Engineer: The target is the 14L protein of Yatapoxvirus, and the site is a patch made mostly of strands and loops. Our binder is a helical minibinder of 83 residues.

The target sequence: MKTQIIILLLIYFVQDSKNECVKTRSVNIHVPVKETSKVVLECRGDSYFRHFSYVYWIIGKNKTVDQLPPNSGYRERIYLFKKPHRCENRPRADLILTNITDEMRNEKLTCVLIDPKDPLKESVILSKIWNCVYKI

The starting binder: DLEKLLKEIKEKYGDEMSPDERLLYMFAYMIAKYAKGKFDEDDKKEFILAYELMKKHFEGKLSPAIRRFLEEGEKVMREIEAQ

The predicted pose of the binder on its target:
Amino acid sequence: MKTQIIILLLIYFVQDSKNECVKTRSVNIHVPVKETSKVVLECRGDSYFRHFSYVYWIIGKNKTVDQLPPNSGYRERIYLFKKPHRCENRPRADLILTNITDEMRNEKLTCVLIDPKDPLKESVILSKIWNCVYKI
Amino acid sequence: DLEKLLKEIKEKYGDEMSPDERLLYMFAYMIAKYAKGKFDEDDKKEFILAYELMKKHFEGKLSPAIRRFLEEGEKVMREIEAQ
């Protein structure tokens, strides 16, 4: 009886000390509740590829922010360096909107997670989100 | 000194890099980590997959600079495969 209990506790502690990493992949966009003069959309990825994973924004069908005119009202801020996590990488890219027009409110804004696996995407259209907040 | 160059690129351009530039930066980071002898087995697996993605992604848009850069990655691949 006592010996079997001790063996079960040792097995429990051995299993508890072997923390393997969960292989997660996700991409999420945070949209502020209200439109302001400057709007920041935060895209945050999670990938079990610790080094070769990042997120970026697509405007409309296939334009990256760097392919837009300098005064388009879109700017991308990226967060390249993060201390390597033991199990994962959490890349972040912000899409910054200024001088927001109705065209921009109705545009499809997509964030893409790239890692050595298939890409993950999440999209938003701001007018659909902000109009829903006031729907009764 | 690749590591020093990567630090300077991050400091000067880190907020506004294109997606292609980010791919190149992240691949270069792994090459630098390899050169320091700091690759574990998970890093080797990740690098092999990243190298194949880099080759495929840049296949139709190789410049002399990108081609030369991918050749540095190929040297790392040969060393990993020889182990």

Analyst: All the structures and binding outcomes here come from computation, not from measurement.

Engineer: The first trial swaps binder M26->F and A50->I. M26 in helix 2 lies against target F52, S53 and Y54, and A50 in helix 3 also meets F52. What happens?

Analyst: The modelled interface deteriorates, with no reliable placement of the binder. Extra bulk may crowd target F52, though either swap could be responsible. The start remains the current lead.

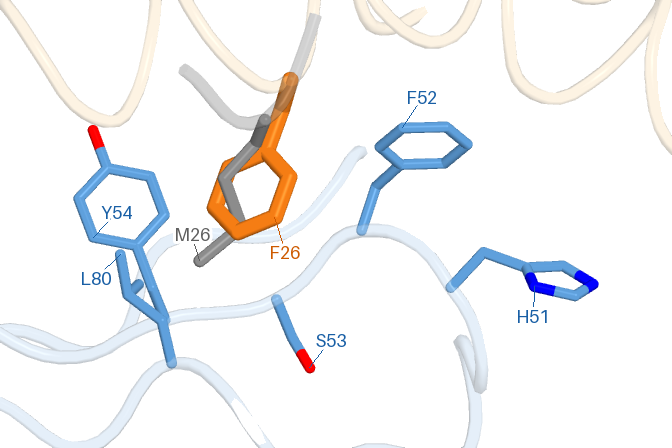
M26->F near target F52, S53 and Y54, with the old side chain gray, the new one orange and target residues blue. Dashes in these pictures mark polar contacts in a single prediction; the text counts only contacts that most of the models share.

Engineer: What about D15->L with E46->N? Binder D15 makes a backbone hydrogen bond with target I78, while binder E46 hydrogen-bonds to the backbone of target R50, H51 and F52.

Analyst: The pair is predicted to diminish binding, and the pose becomes uncertain. Asparagine, shorter and uncharged, may hold that loop poorly, but its effect isn't isolated.

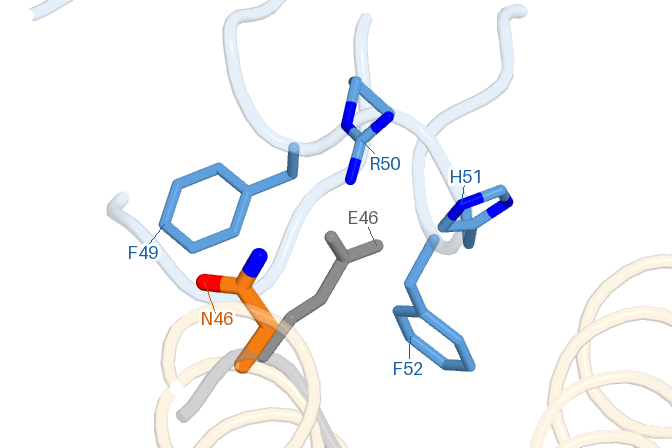
E46->N beside target F49, R50, H51 and F52.

Engineer: And M17->F, in a binder loop touching target I78 and L80?

Analyst: Predicted affinity holds about steady, so the swap isn't kept. Phenylalanine meets the same two residues, suggesting that either hydrophobic side chain serves.

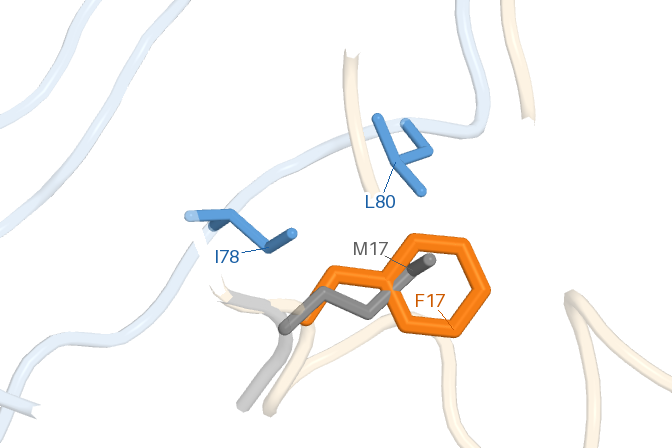
M17->F with target I78 and L80.

Engineer: Binder Y29 in helix 2 rests against target H51. How does Y29->F fare?

Analyst: About level by the score, and tyrosine stays. The pose shifts, yet the ring still meets H51, so the hydroxyl seems dispensable.

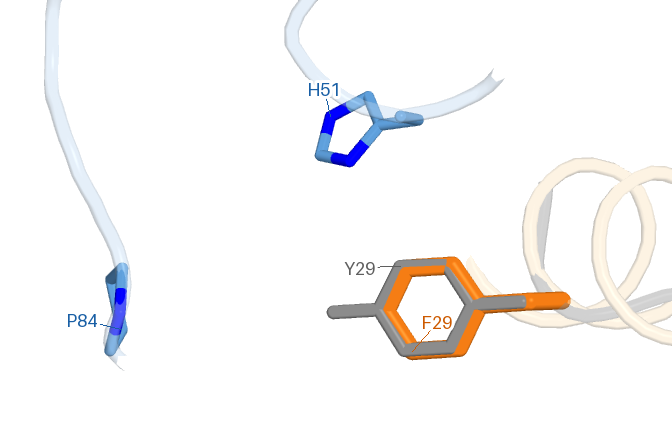
Y29->F near target H51 and P84.

Engineer: Take S18->R with A50->W. The loop serine touches target D66, and the alanine faces target F52.

Analyst: Together they are expected to hurt. No trustworthy pose emerges. Tryptophan may be too large for the alanine's space, although the arginine could contribute.

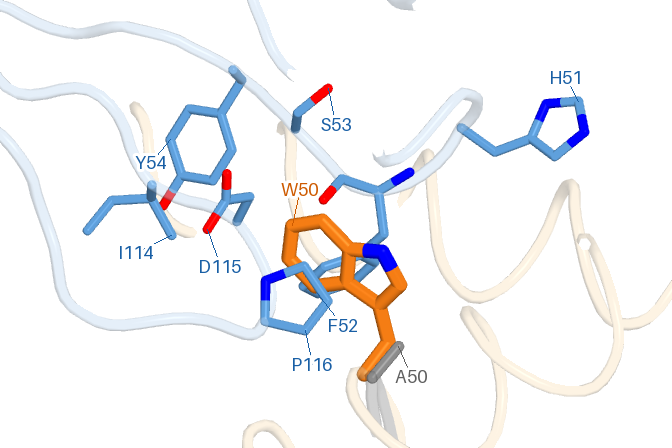
A50->W among target F52, Y54, I114 and P116.

Engineer: What of R22->E and L23->I in helix 2? Both original residues touch target Y54. The arginine also forms a salt bridge with target E76, and the leucine meets target F52.

Analyst: Predicted affinity falls, and the binder's position is unresolved. Glutamate might repel E76, or isoleucine, branched near the backbone, might fit the helix poorly.

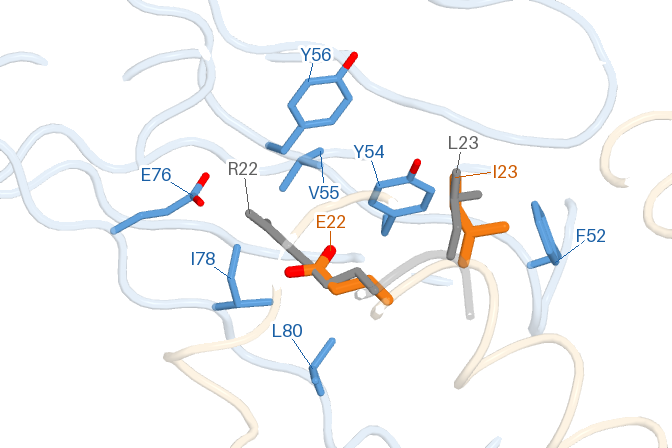
R22->E and L23->I near target F52, Y54 and E76.

Engineer: Then D43->S with A50->D? Binder D43 in helix 3 pairs with target R50 and hydrogen-bonds to target H51, while the alanine sits on target F52.

Analyst: That variant is inferior by the score and lacks a dependable pose. Losing a salt bridge and pressing a charge against an aromatic ring are both plausible costs.

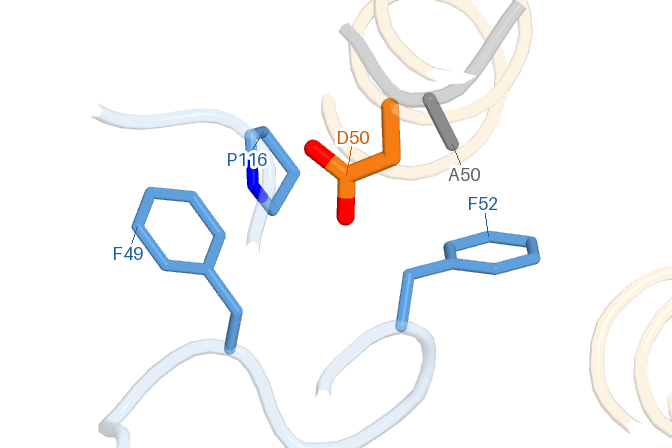
A50->D beside target F49, F52 and P116.

Engineer: L49->V comes alone. This helix 3 leucine contacts target F49 and P116.

Analyst: The modelled interface deteriorates, leaving no clear binding arrangement. Valine is shorter and less comfortable in a helix, so it may fail to reach those partners.

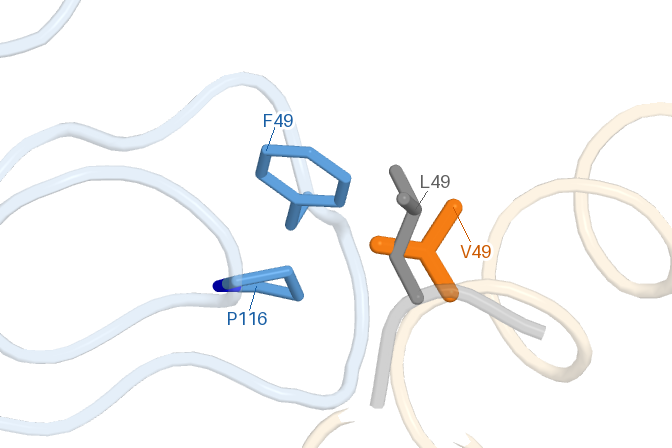
L49->V with target F49 and P116.

Engineer: How about R67->K in helix 4, where the arginine has no consistent target contact?

Analyst: Predicted binding is essentially unchanged, and the swap is left out. Lysine finds no lasting partner either, as suits a conservative change outside the interface.

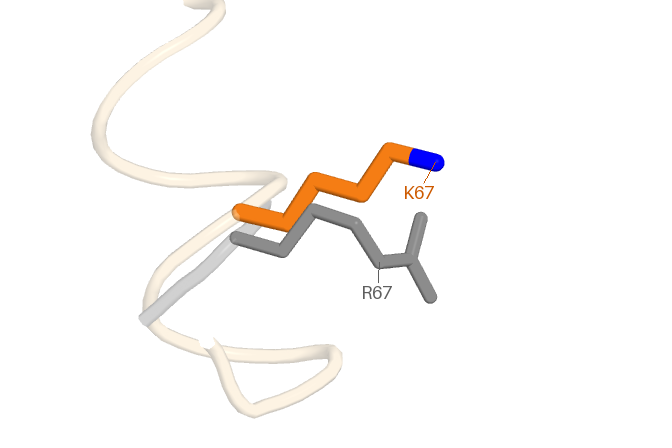
R67->K, with no target residue close enough to draw.

Engineer: Binder M30 in helix 2 leans on target H51. What does M30->S do?

Analyst: It is expected to hurt, and the binder can't be placed with confidence. A small polar serine probably leaves bare the ring that methionine covers.

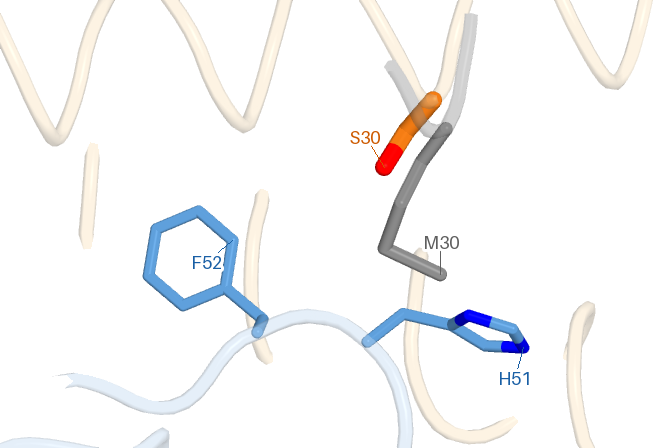
M30->S near target H51 and F52.

Engineer: Consider F27->K with E46->H. The helix 2 phenylalanine touches target F52, and the helix 3 glutamate holds that same loop's backbone.

Analyst: Predicted affinity falls, with no settled pose. Histidine probably can't reproduce the carboxylate's hydrogen bonds, and lysine brings charge to a hydrophobic spot. Either could matter.

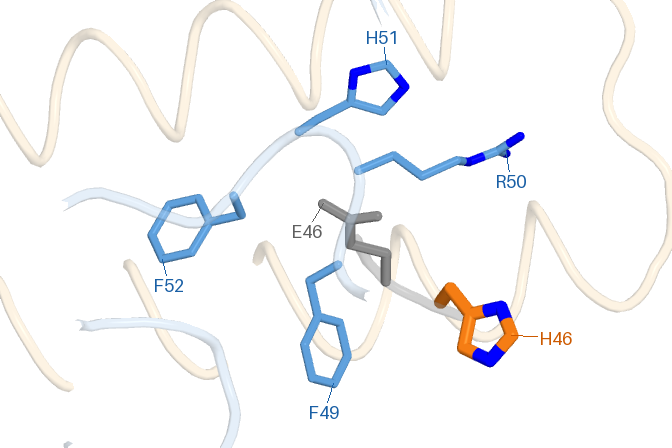
E46->H beside target F49, R50, H51 and F52.

Engineer: And K10->L with R22->H? The helix 1 lysine has no stable target contact, while the arginine engages target Y54, V55, E76 and I78.

Analyst: The combination is predicted to diminish binding. Without a credible pose, contacts can't explain why, though histidine's ring might fit awkwardly beside Y54.

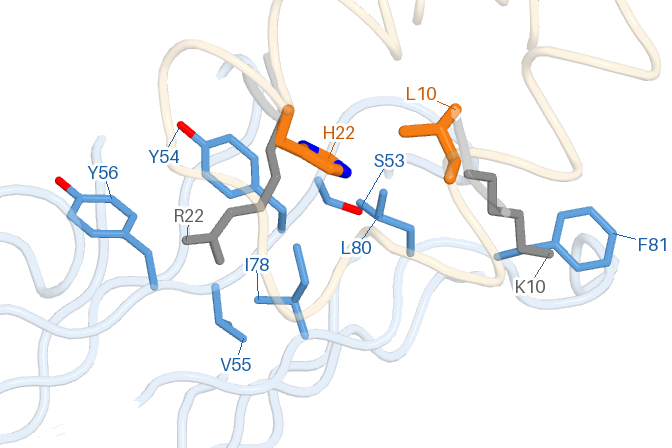
R22->H and K10->L near target Y54, I78, L80 and F81.

Engineer: What about P19->F and L23->V in helix 2? The proline nestles against target Y54, Y56 and T64, and the leucine against target F52 and Y54.

Analyst: This pair is inferior by the score, with its placement in doubt. Phenylalanine may overfill one space, or valine underfill the other. The start is still the current lead.

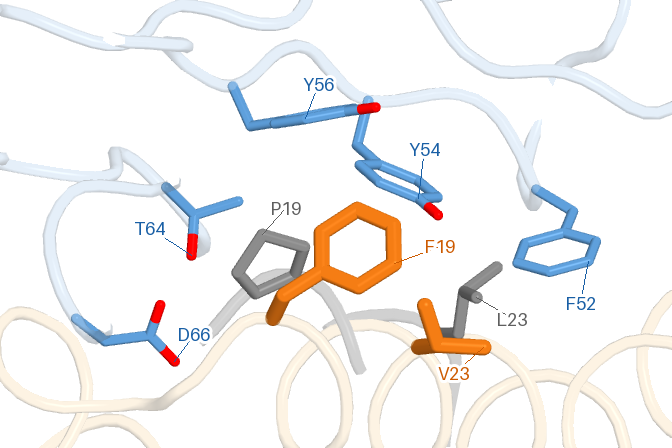
P19->F and L23->V with target F52, Y54, Y56 and T64.

Engineer: Binder L53 in helix 3 touches target F52 and P116. How does L53->F fare?

Analyst: The modelled interface improves, and this becomes the current lead. Phenylalanine keeps both partners and adds target I114, so its larger ring likely fills this hydrophobic patch more completely.

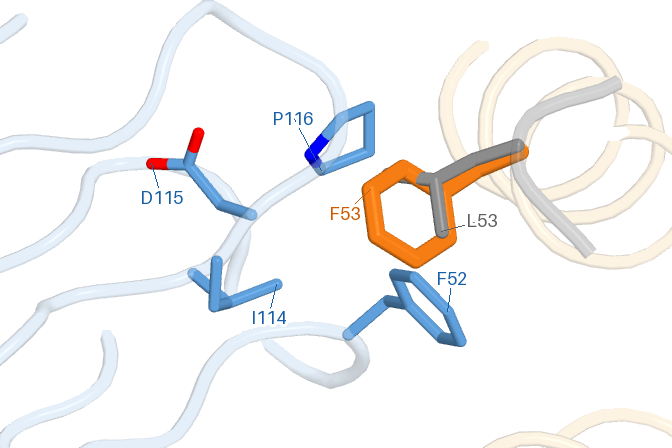
L53->F among target F52, I114 and P116.

Engineer: On that design come K10->L and K33->L. Binder K10 now touches target F81. Binder K33 in helix 2 hydrogen-bonds to target H51 and lies near the positive target R50.

Analyst: Predicted affinity rises sharply, and both swaps carry forward. Binder L10 meets target L80, and binder L33 still lies against H51. Elsewhere, binder M30 gains target F52, while some contacts lapse, including binder R22's hydrogen bond to target V55. Relief of repulsion near R50 and new hydrophobic packing may both contribute, but neither is isolated.

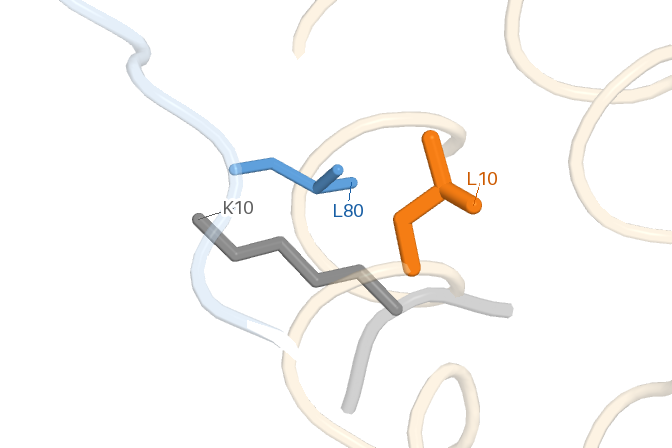
K10->L beside target L80.

Engineer: What about G14->A with R22->V? The helix 1 glycine only grazes target I78. The arginine contacts target Y54 and I78 and pairs with target E76.

Analyst: They are predicted to boost binding, and both join the current lead. Alanine settles against I78, while valine retains only Y54, and binder F27 loses target F52. Alanine's added packing and preference for helices may outweigh those losses, though the credit can't be divided.

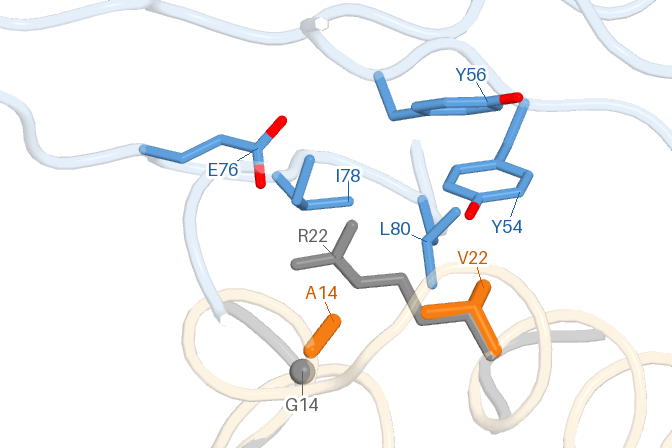
R22->V and G14->A near target Y54, E76 and I78.

Engineer: And L49->Q, at the leucine lying against target F49 and P116?

Analyst: The modelled interface is about as good as before, so leucine stays. Glutamine keeps both contacts. Given valine's result, reach or helical fit seems to matter more here than hydrophobicity.

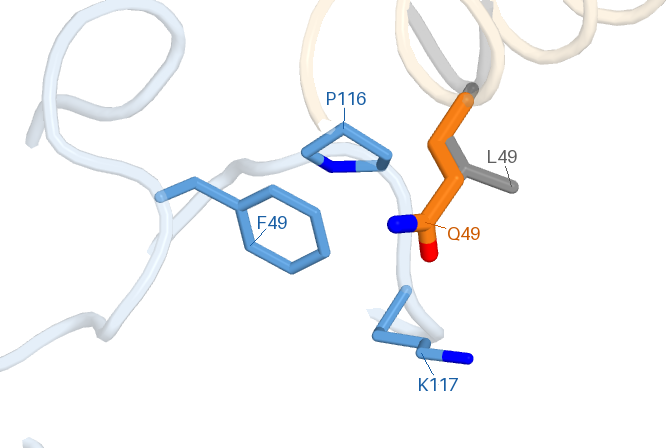
L49->Q with target F49, P116 and K117.

Engineer: How do V22->R and L49->E fare together? The valine touches target Y54, and the leucine target F49 and P116.

Analyst: Predicted affinity hardly moves, and the current lead stands. Arginine regains target I78 and the E76 salt bridge, while glutamate keeps the leucine's partners and pairs with target K117. Binder A14 and F27 gain contacts, but binder L33 loses target H51. The salt bridges may only repay the cost of taking charges out of water.

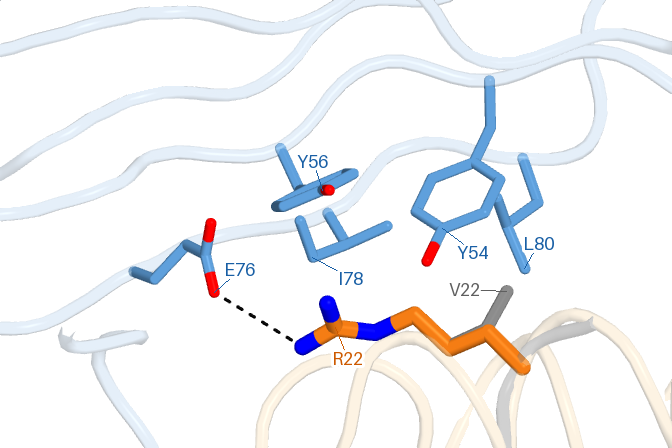
V22->R near target Y54, E76 and I78.

Engineer: Which design is best overall?

Analyst: The one carrying K10->L, G14->A, R22->V, K33->L and L53->F. It is far superior to the start by the score, with a confidently predicted interface.

Its sequence: DLEKLLKEILEKYADEMSPDEVLLYMFAYMIALYAKGKFDEDDKKEFILAYEFMKKHFEGKLSPAIRRFLEEGEKVMREIEAQ

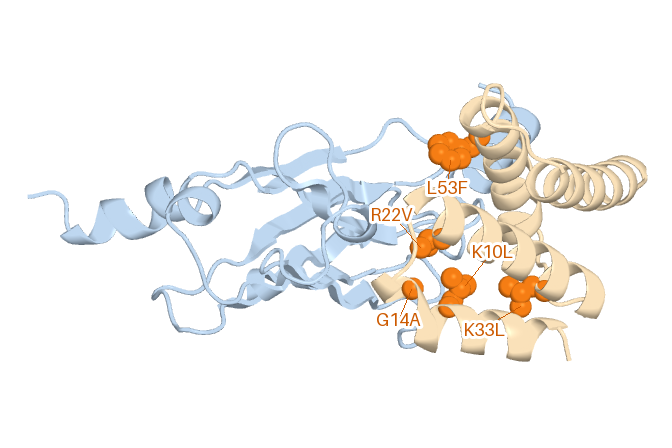
The whole final complex, with the target pale blue, the binder pale orange and side chains that differ from the start as orange spheres.

Engineer: So what does this target want from a binder?

Analyst: The predictions favor close hydrophobic packing around target F52, supplied by binder L23, M26, M30, F53, M54 and a small A50. Single swaps support an aromatic ring at binder position 53, methionine over serine at 30, and more reach than valine at 49. Along target I78, L80 and F81, they favor nonpolar binder L10 and A14, though that evidence comes from paired swaps.

At target R50 and H51, the favored design keeps acidic binder D40 and D43 for salt bridges, E46 for hydrogen bonds to the loop's backbone, and a neutral L33 in place of lysine. Binder position 22 appears to accept valine or arginine, so a salt bridge to target E76 looks optional.

With the same caution about pairs, the predictions argue against bulk or charge at binder position 50, branching near the backbone at 23, replacing E46, and placing a positive charge beside target R50.